Scientist: Which surface of the target, a bacterial head-to-tail stopper, does this minibinder cover?

Target: MTALPRALASIFANPIMARDATLFPGGAGTGTPLRVIARLPDDVTTFAGARVLSDTLVVDMLVSSAPNLAPGDRIDMDGSSYTVQGEPVRDTERLIWTAELVPA

Starting binder: SEEEEEERFKELEKSVELIIELIEQGKVSSSSIIDILEDYFEDFEREFEEEDSEGGEGNVSEASSKMFKKVYRKLKRRLKKVKKRN

Backbone model:
């Protein structure tokens, strides 16, 4: 394992940065362990003077932990179940997935 | 414990410093990974600022909260500096 993927793996293993989750490809099966970092949205969309609150989450995970991540996969974390909405995006090094999650 | 949290911060610093060193040495082409790491630290820094503003029942020690903020600010600054050089 080269140094960049190894350093990223250490970051995702660190409980300060990431939390435990479970990935269910296609929403079924036994599930596999997964480490995720939850993203904080840059801003909240405002209309009619009200803050728009969304149940949608954005999370990152290592590509090596979920090489075939796809829309419809389920991720369980923090006692809740979520479904991957839309196509996940990889960074240019293809080491980190960013995925939008909605309640399952 | 506070001691375990300090160790986790030291491990985090080490991992990020290694990435920064690889980028500074030209061994890693870097831009999207730097951007992503900056976003994490910006997000976490905002989270801890919100906790301070609440001023409420701290379930995390004041010393640990200050260490979180200092580490995240330091690493964010380092990442921005590396990005400007490259």
């Amino acid at each position: 394992m080269t140094a960049l993927p190894r350093a990223l793996a250490s970051i995702f293993a660190n409980p300060i940065m990431a939390r435990d989750a479970t990935l269910f490809p296609g929403g079924a099966g036994t599930g596999t362990p997964l480490r995720v970092i939850a993203r904080l949205p840059d801003d909240v969309t405002t209309f009619a003077g009200a803050r728009v609150l969304s149940d949608t989450l954005v999370v990152d995970m290592l590509v090596s932990s979920a090489p075939n991540l796809a829309p419809g996969d389920r991720i369980d974390m923090d006692g809740s179940s979520y479904t991957v909405q839309g196509e996940p995006v990889r960074d240019t090094e293809r080491l980190i997935w960013t995925a939008e999650l909605v309640p399952a | 414990s506070e001691e375990e949290e300090e160790e986790r911060f030291k491990e985090l610093e080490k991992s990020v410093e290694l990435i920064i060193e690889l980028i500074e040495q030209g061994k890693v082409s870097s831009s999207s990974i730097i951007d992503i790491l900056e976003d994490y630290f910006e997000d976490f820094e905002r989270e801890f600022e919100e906790e301070d503003s609440e001023g409420g029942e701290g379930n995390v020690s004041e010393a640990s909260s200050k260490m979180f903020k200092k580490v995240y600010r330091k690493l964010k600054r380092r990442l921005k500096k590396v990005k400007k050089r490259n």

Colleague: A largely nonpolar helix, with neighbouring loops and strands. Every structure and binding outcome here is computed, not measured. Swaps are in the binder; three-letter names denote target residues unless marked otherwise.

Scientist: The starting design is our incumbent. What's the verdict on phenylalanine 44 to valine and arginine 46 to methionine? The originals touch Met17 and Leu40, respectively.

Colleague: Neutral. Predicted binding is unchanged. Both contacts disappear, suggesting neither is essential.

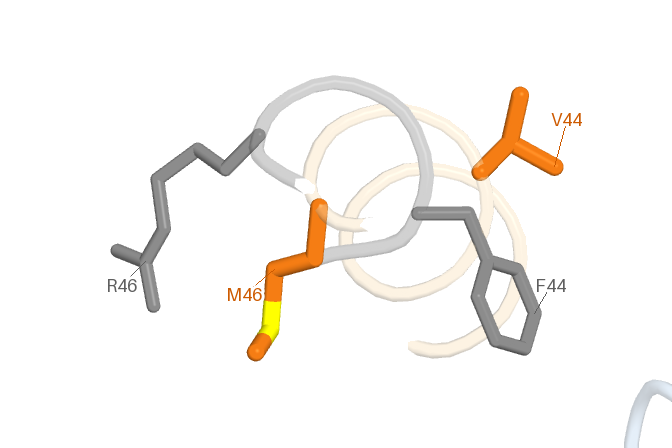
Phenylalanine 44 to valine and arginine 46 to methionine, old side chains gray and new orange, with no target residues (otherwise blue) near enough to draw. Dashes in these pictures mark polar contacts in a single prediction; the text goes by what most predictions agree on, which may be fewer bonds.

Scientist: Arginine 8 contacts Asn14 through Ile16, isoleucine 33 touches Glu93, and tyrosine 40 hydrogen-bonds to Asp60. What do arginine 8 to glutamine, isoleucine 33 to methionine and tyrosine 40 to lysine do?

Colleague: Nothing notable; predicted binding holds steady. Glutamine keeps arginine's contacts, while methionine adds Leu4, Leu8 and Ile96, perhaps offsetting the lost Asp60 bond.

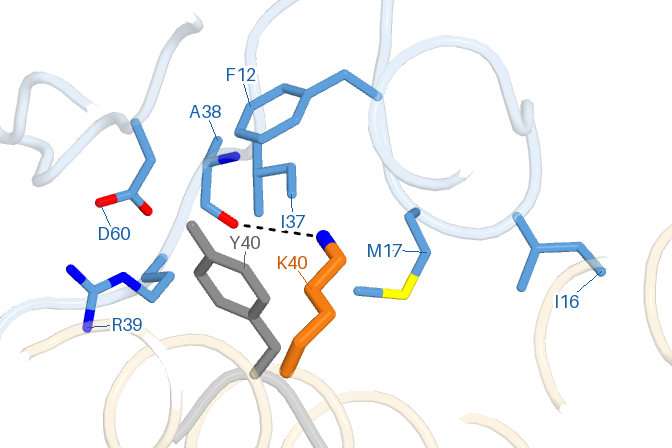
Tyrosine 40 to lysine, near Met17, Ile37 and Asp60.

Scientist: Serine 29 grazes Glu93; arginine 46 meets Leu40. Claim: serine 29 to arginine with arginine 46 to asparagine matches the incumbent. True or false?

Colleague: False; predicted binding is worse. Asparagine leaves Leu40, and hydrogen bonds elsewhere to the Leu40 and Thr92 backbones vanish, though the cause is uncertain.

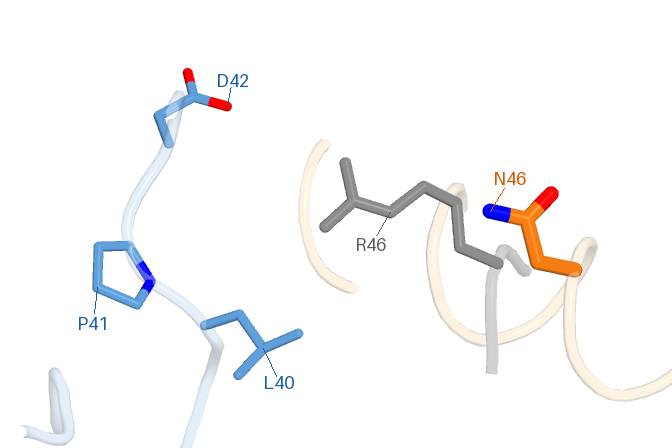
Arginine 46 to asparagine, near Leu40, Pro41 and Asp42.

Scientist: Isoleucine 19 rests on Leu4, Ala7 and Leu8; aspartates 39 and 43 bond to Arg39 and Leu40. Are isoleucine 19 to glutamate, aspartate 39 to glutamate and aspartate 43 to isoleucine worth pursuing?

Colleague: Not for predicted binding; it's unchanged. The binder shifts, keeping the Arg39 salt bridge, and isoleucine 43 meets Met17. Glutamate 19 hydrogen-bonds to Thr2 and the backbone at the target helix's start, possibly compensating for lost packing.

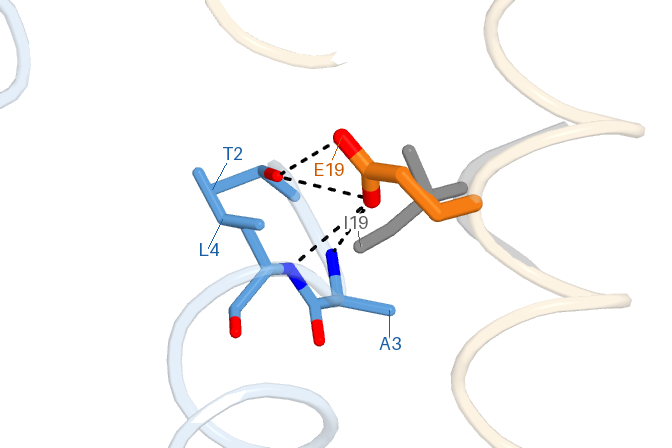
Isoleucine 19 to glutamate, near Thr2, Ala3 and Leu4.

Scientist: What's the verdict on arginine 8 to leucine and glutamate 11 to threonine? The arginine bonds to Asn14, which the glutamate only brushes.

Colleague: Neutral, with modelled binding unchanged. Leucine keeps that hydrogen bond, probably because it involves the backbone, and still covers Pro15 and Ile16.

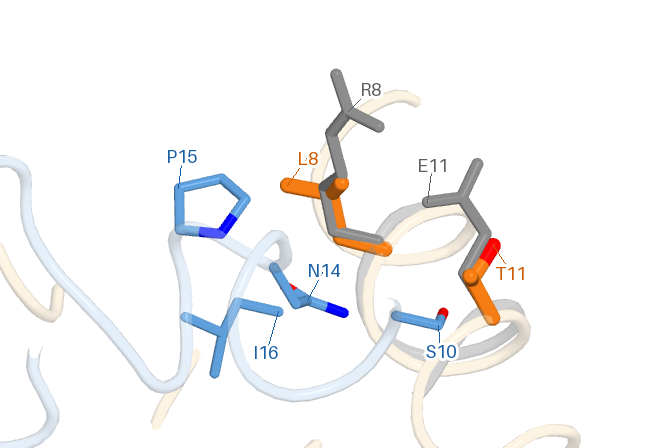
Arginine 8 to leucine and glutamate 11 to threonine, near Ser10 and Asn14.

Scientist: What do glutamate 5 to aspartate, arginine 8 to phenylalanine and isoleucine 19 to phenylalanine do? The first two originals sit by Ile16, the third on the target helix.

Colleague: They weaken predicted binding. Positions 5 and 8 keep their contacts, but 19 loses Ala7 and other binder residues lose Ile11, suggesting the ring fits poorly there.

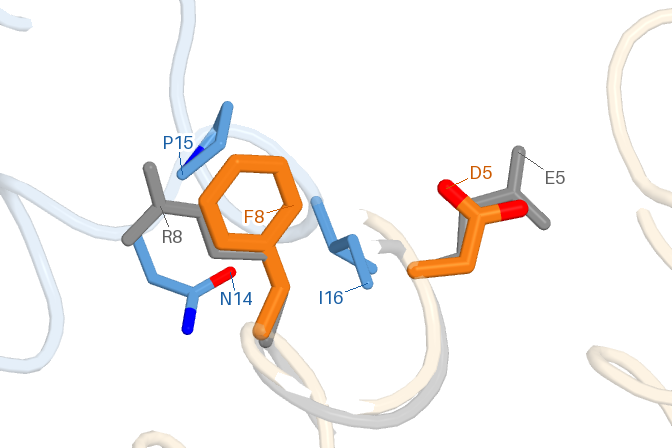
Arginine 8 to phenylalanine and glutamate 5 to aspartate, near Asn14, Pro15 and Ile16.

Scientist: Glutamate 11 brushes Asn14, tyrosine 40 spans Met17, Ile37, Arg39 and Asp60, and aspartate 43 bonds to Leu40. Claim: glutamate 11 to threonine, tyrosine 40 to phenylalanine and aspartate 43 to valine together match the incumbent. True or false?

Colleague: False; this variant is predicted to bind better and becomes the incumbent. Phenylalanine keeps only Met17, threonine and valine make little contact, and binder Ser30 gains a hydrogen bond to Asp91. Shedding polar groups may improve seating, but no swap is isolated.

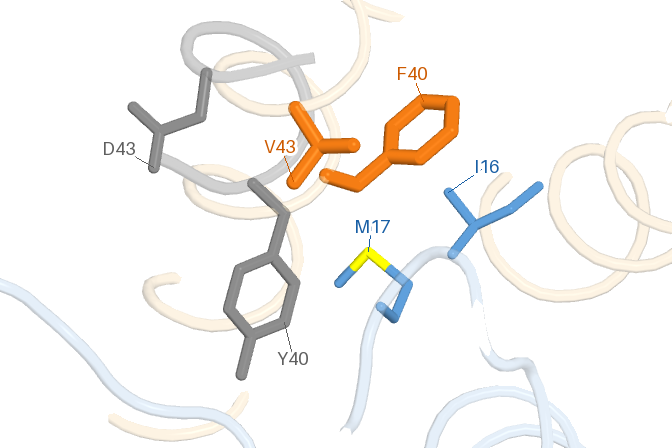
Tyrosine 40 to phenylalanine and aspartate 43 to valine, near Ile16 and Met17.

Scientist: Glutamate 5 is unengaged, leucine 22 touches Leu4, and aspartate 35 pairs with Arg39. Are glutamate 5 to aspartate, leucine 22 to serine and aspartate 35 to glycine worth pursuing?

Colleague: No, predicted binding is worse. The Leu4 contact and salt bridge both go, and glycine may loosen the binder's helix.

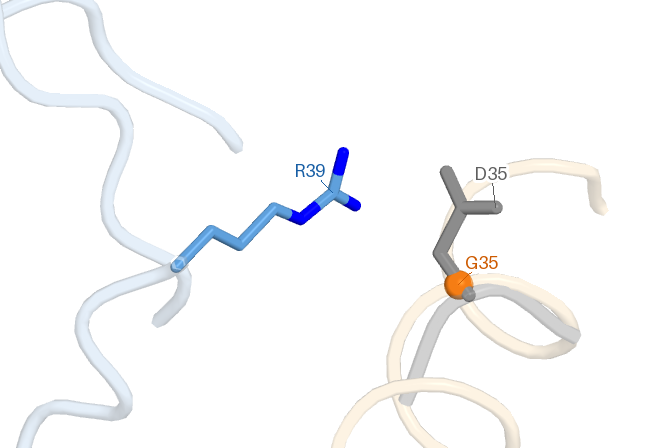
Aspartate 35 to glycine, near Arg39.

Scientist: What's the verdict on valine 16 to isoleucine, serine 30 to tyrosine and aspartate 39 to phenylalanine? The originals respectively graze Ile11, bond to Asp91 and touch Arg39.

Colleague: Unfavourable, with far weaker predicted binding. Phenylalanine reaches Ile37, but the Asp91 bond and binder Asp35's salt bridge disappear. Aromatic bulk may disrupt this polar edge.

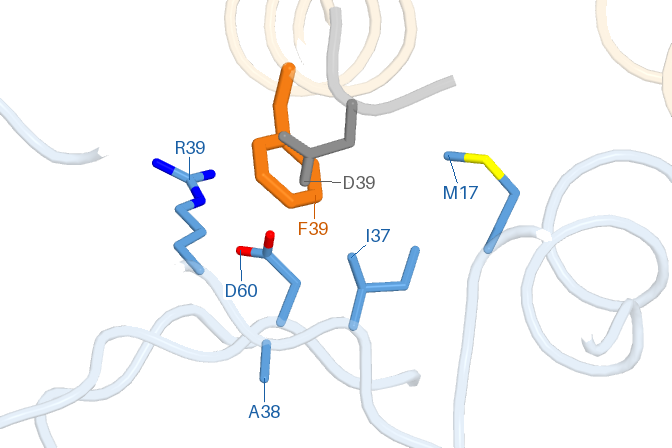
Aspartate 39 to phenylalanine, near Ile37, Arg39 and Asp60.

Scientist: Leucine 18 touches Ala3; asparagine 86 has no steady partner. What do leucine 18 to serine and asparagine 86 to leucine do?

Colleague: They strengthen predicted binding, and both carry forward. Serine merely skims Ala7 and leucine 86 stays unengaged, so the contacts don't explain it.

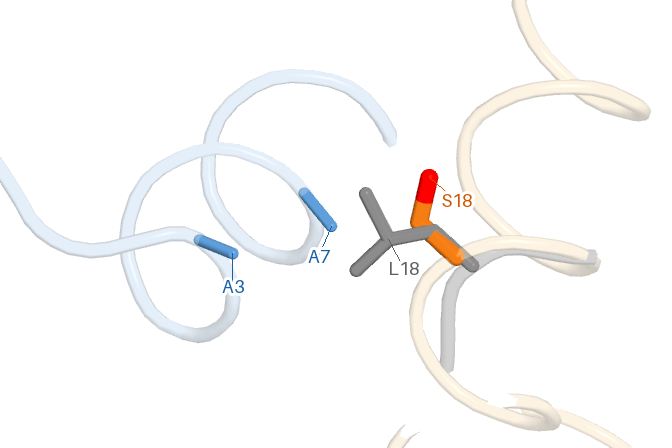
Leucine 18 to serine, near Ala3 and Ala7.

Scientist: Serine 32 rests against Ile96; arginine 46 now grazes Leu40. Claim: serine 32 to alanine with arginine 46 to valine matches the incumbent. True or false?

Colleague: False; modelled binding is worse. Alanine only brushes its neighbours and valine has no steady contact, so looser packing at Ile96 may contribute.

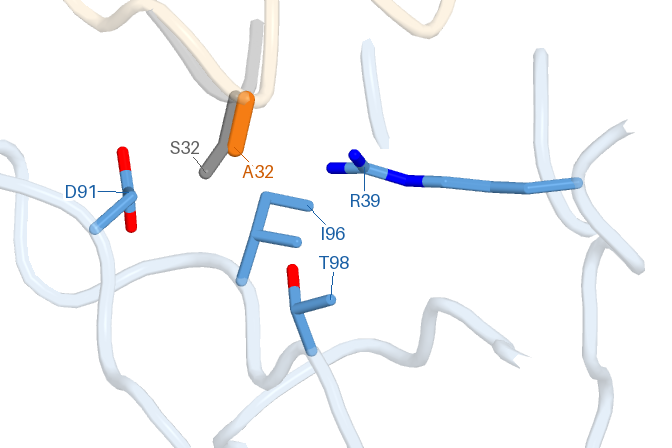
Serine 32 to alanine, near Asp91, Ile96 and Thr98.

Scientist: Serine 15 touches Ala7 and Ile11 and hydrogen-bonds to Ser10; lysine 74 is unengaged. Is serine 15 to alanine with lysine 74 to glutamate worth pursuing?

Colleague: Yes, it's predicted to bind better and becomes the incumbent. Alanine keeps the packing without the bond, and binder Ile36 gains Ile11. Helix-favouring alanine plausibly suits this nonpolar spot, though the charge reversal could contribute.

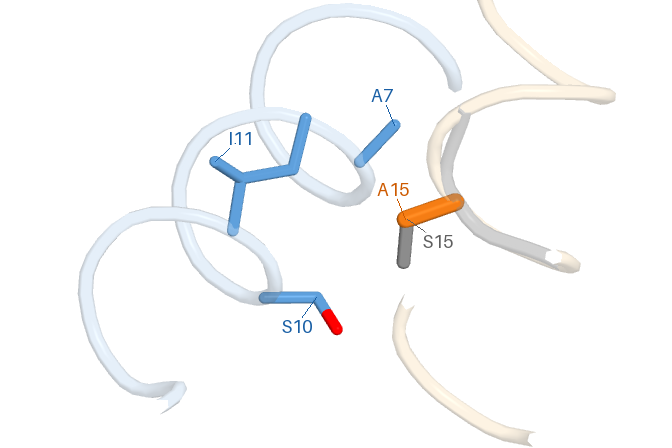
Serine 15 to alanine, near Ala7, Ser10 and Ile11.

Scientist: What's the verdict on arginine 8 to leucine and phenylalanine 40 to glutamine? The originals contact the Asn14 loop, phenylalanine at Met17.

Colleague: Unfavourable, with far weaker computed binding. Both retain their partners, but contacts with Ile11 and Glu93 lapse elsewhere. Since leucine was tolerated earlier, polar glutamine is the likelier cause.

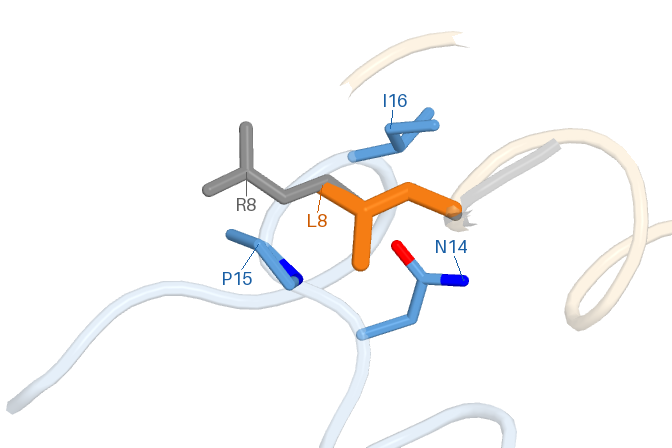
Arginine 8 to leucine, near Asn14, Pro15 and Ile16.

Scientist: Arginine 8 holds that loop, valine 43 skims it, and valine 71 is unengaged. What do arginine 8 to leucine, valine 43 to lysine and valine 71 to isoleucine do?

Colleague: They weaken predicted binding. Leucine keeps the loop contacts, while lysine lies against Ile16 and Met17, perhaps an awkwardly nonpolar setting for a charge.

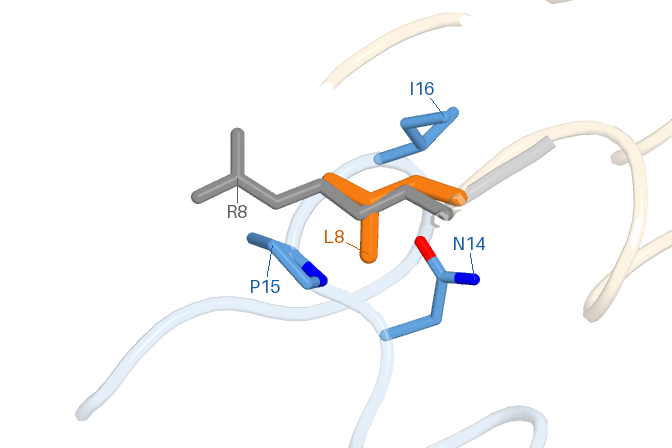
Arginine 8 to leucine, beside Asn14, Pro15 and Ile16.

Scientist: Arginine 8 and phenylalanine 9 share Ile16; isoleucine 19 covers Leu4, Ala7 and Leu8. Claim: arginine 8 to tyrosine, phenylalanine 9 to tyrosine and isoleucine 19 to proline together match the incumbent. True or false?

Colleague: False; predicted binding is far worse. Both tyrosines lose Ile16, proline loses Leu8, and binder Leu12 loses its packing. Proline may distort the binder's first helix.

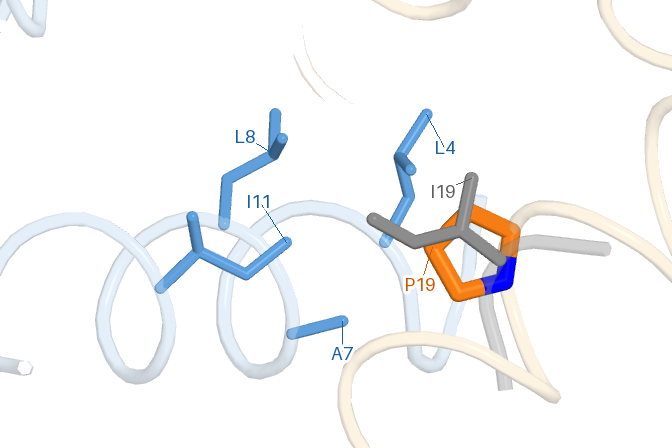
Isoleucine 19 to proline, near Leu4, Ala7 and Leu8.

Scientist: Is isoleucine 19 to phenylalanine with valine 28 to alanine worth pursuing? Both originals touch Leu4.

Colleague: No, it's expected to bind far worse. Both replacements touch only Leu4, and binder Ala15 loses Ala7 and Ile11. The ring may wedge the helices apart.

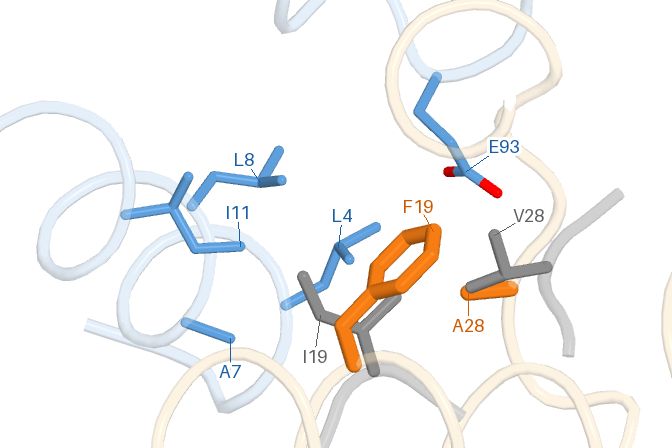
Isoleucine 19 to phenylalanine and valine 28 to alanine, near Leu4, Ala7 and Leu8.

Scientist: Glutamate 5 is unengaged, isoleucine 36 contacts Ile11, Phe12 and Ile96, and aspartate 39 touches Arg39. What's the verdict on glutamate 5 to lysine, isoleucine 36 to methionine and aspartate 39 to serine?

Colleague: Unfavourable, with far weaker predicted binding. Methionine trades Ile11 and Ile96 for Leu8, Ile37 and Asp60, while serine scarcely reaches Arg39. Either change could spoil the fit.

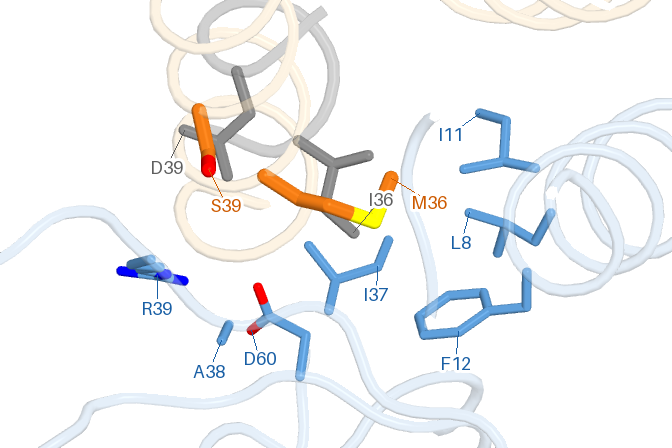
Isoleucine 36 to methionine and aspartate 39 to serine, near Ile11, Phe12 and Arg39.

Scientist: Leucine 22 covers Ala3 and Leu4; isoleucine 36 occupies the Phe12 patch. What do leucine 22 to phenylalanine and isoleucine 36 to valine do?

Colleague: They greatly weaken predicted binding. Phenylalanine keeps both partners, but valine retains only Ile11, suggesting it is too short.

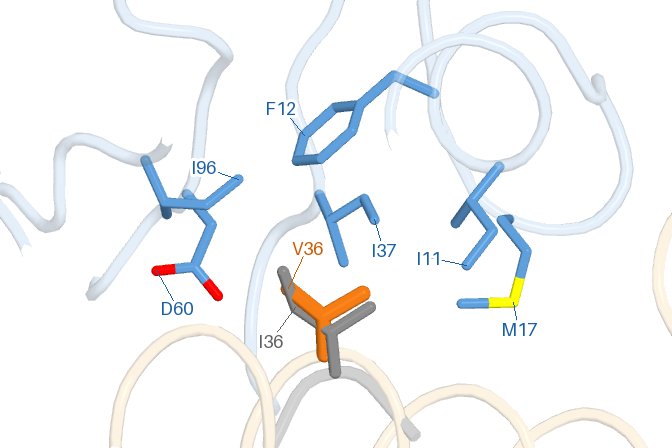
Isoleucine 36 to valine, near Ile11, Phe12 and Ile96.

Scientist: Which design comes out best?

Colleague: The incumbent carrying binder Thr11, Ala15, Ser18, Phe40, Val43, Glu74 and Leu86, predicted to bind far better than the start.

Final binder: SEEEEEERFKTLEKAVESIIELIEQGKVSSSSIIDILEDFFEVFEREFEEEDSEGGEGNVSEASSKMFKKVYRELKRRLKKVKKRL

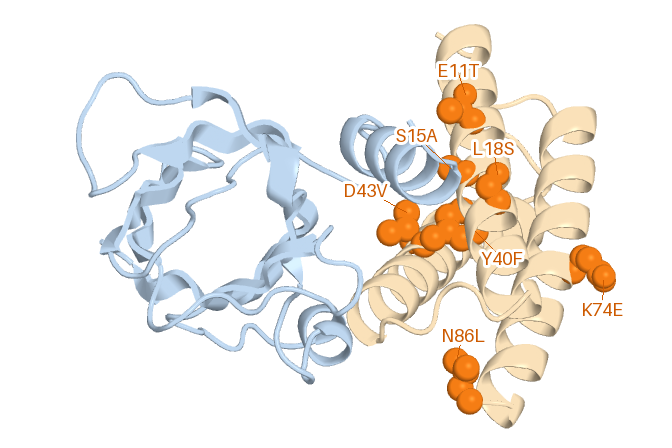
The final complex, target pale blue and binder pale orange, with changed side chains as orange spheres.

Scientist: So what does this target want?

Colleague: The predictions favour a closely fitted nonpolar face, though grouped swaps blur individual credit. Binder Leu12, Ala15, Ile19, Leu22, Val28, Ile33 and Ile36 cover the target helix, while binder Phe9 and Phe40 meet target Ile16 and Met17. Position 15 seems best small, and 36 best as isoleucine. At the polar edge, they favour keeping binder Ser30 against target Asp91 and binder Asp35 against target Arg39. They disfavour variants with phenylalanine or proline at binder position 19, methionine or valine at 36, glutamine at 40, lysine at 43, or aromatics at both 30 and 39.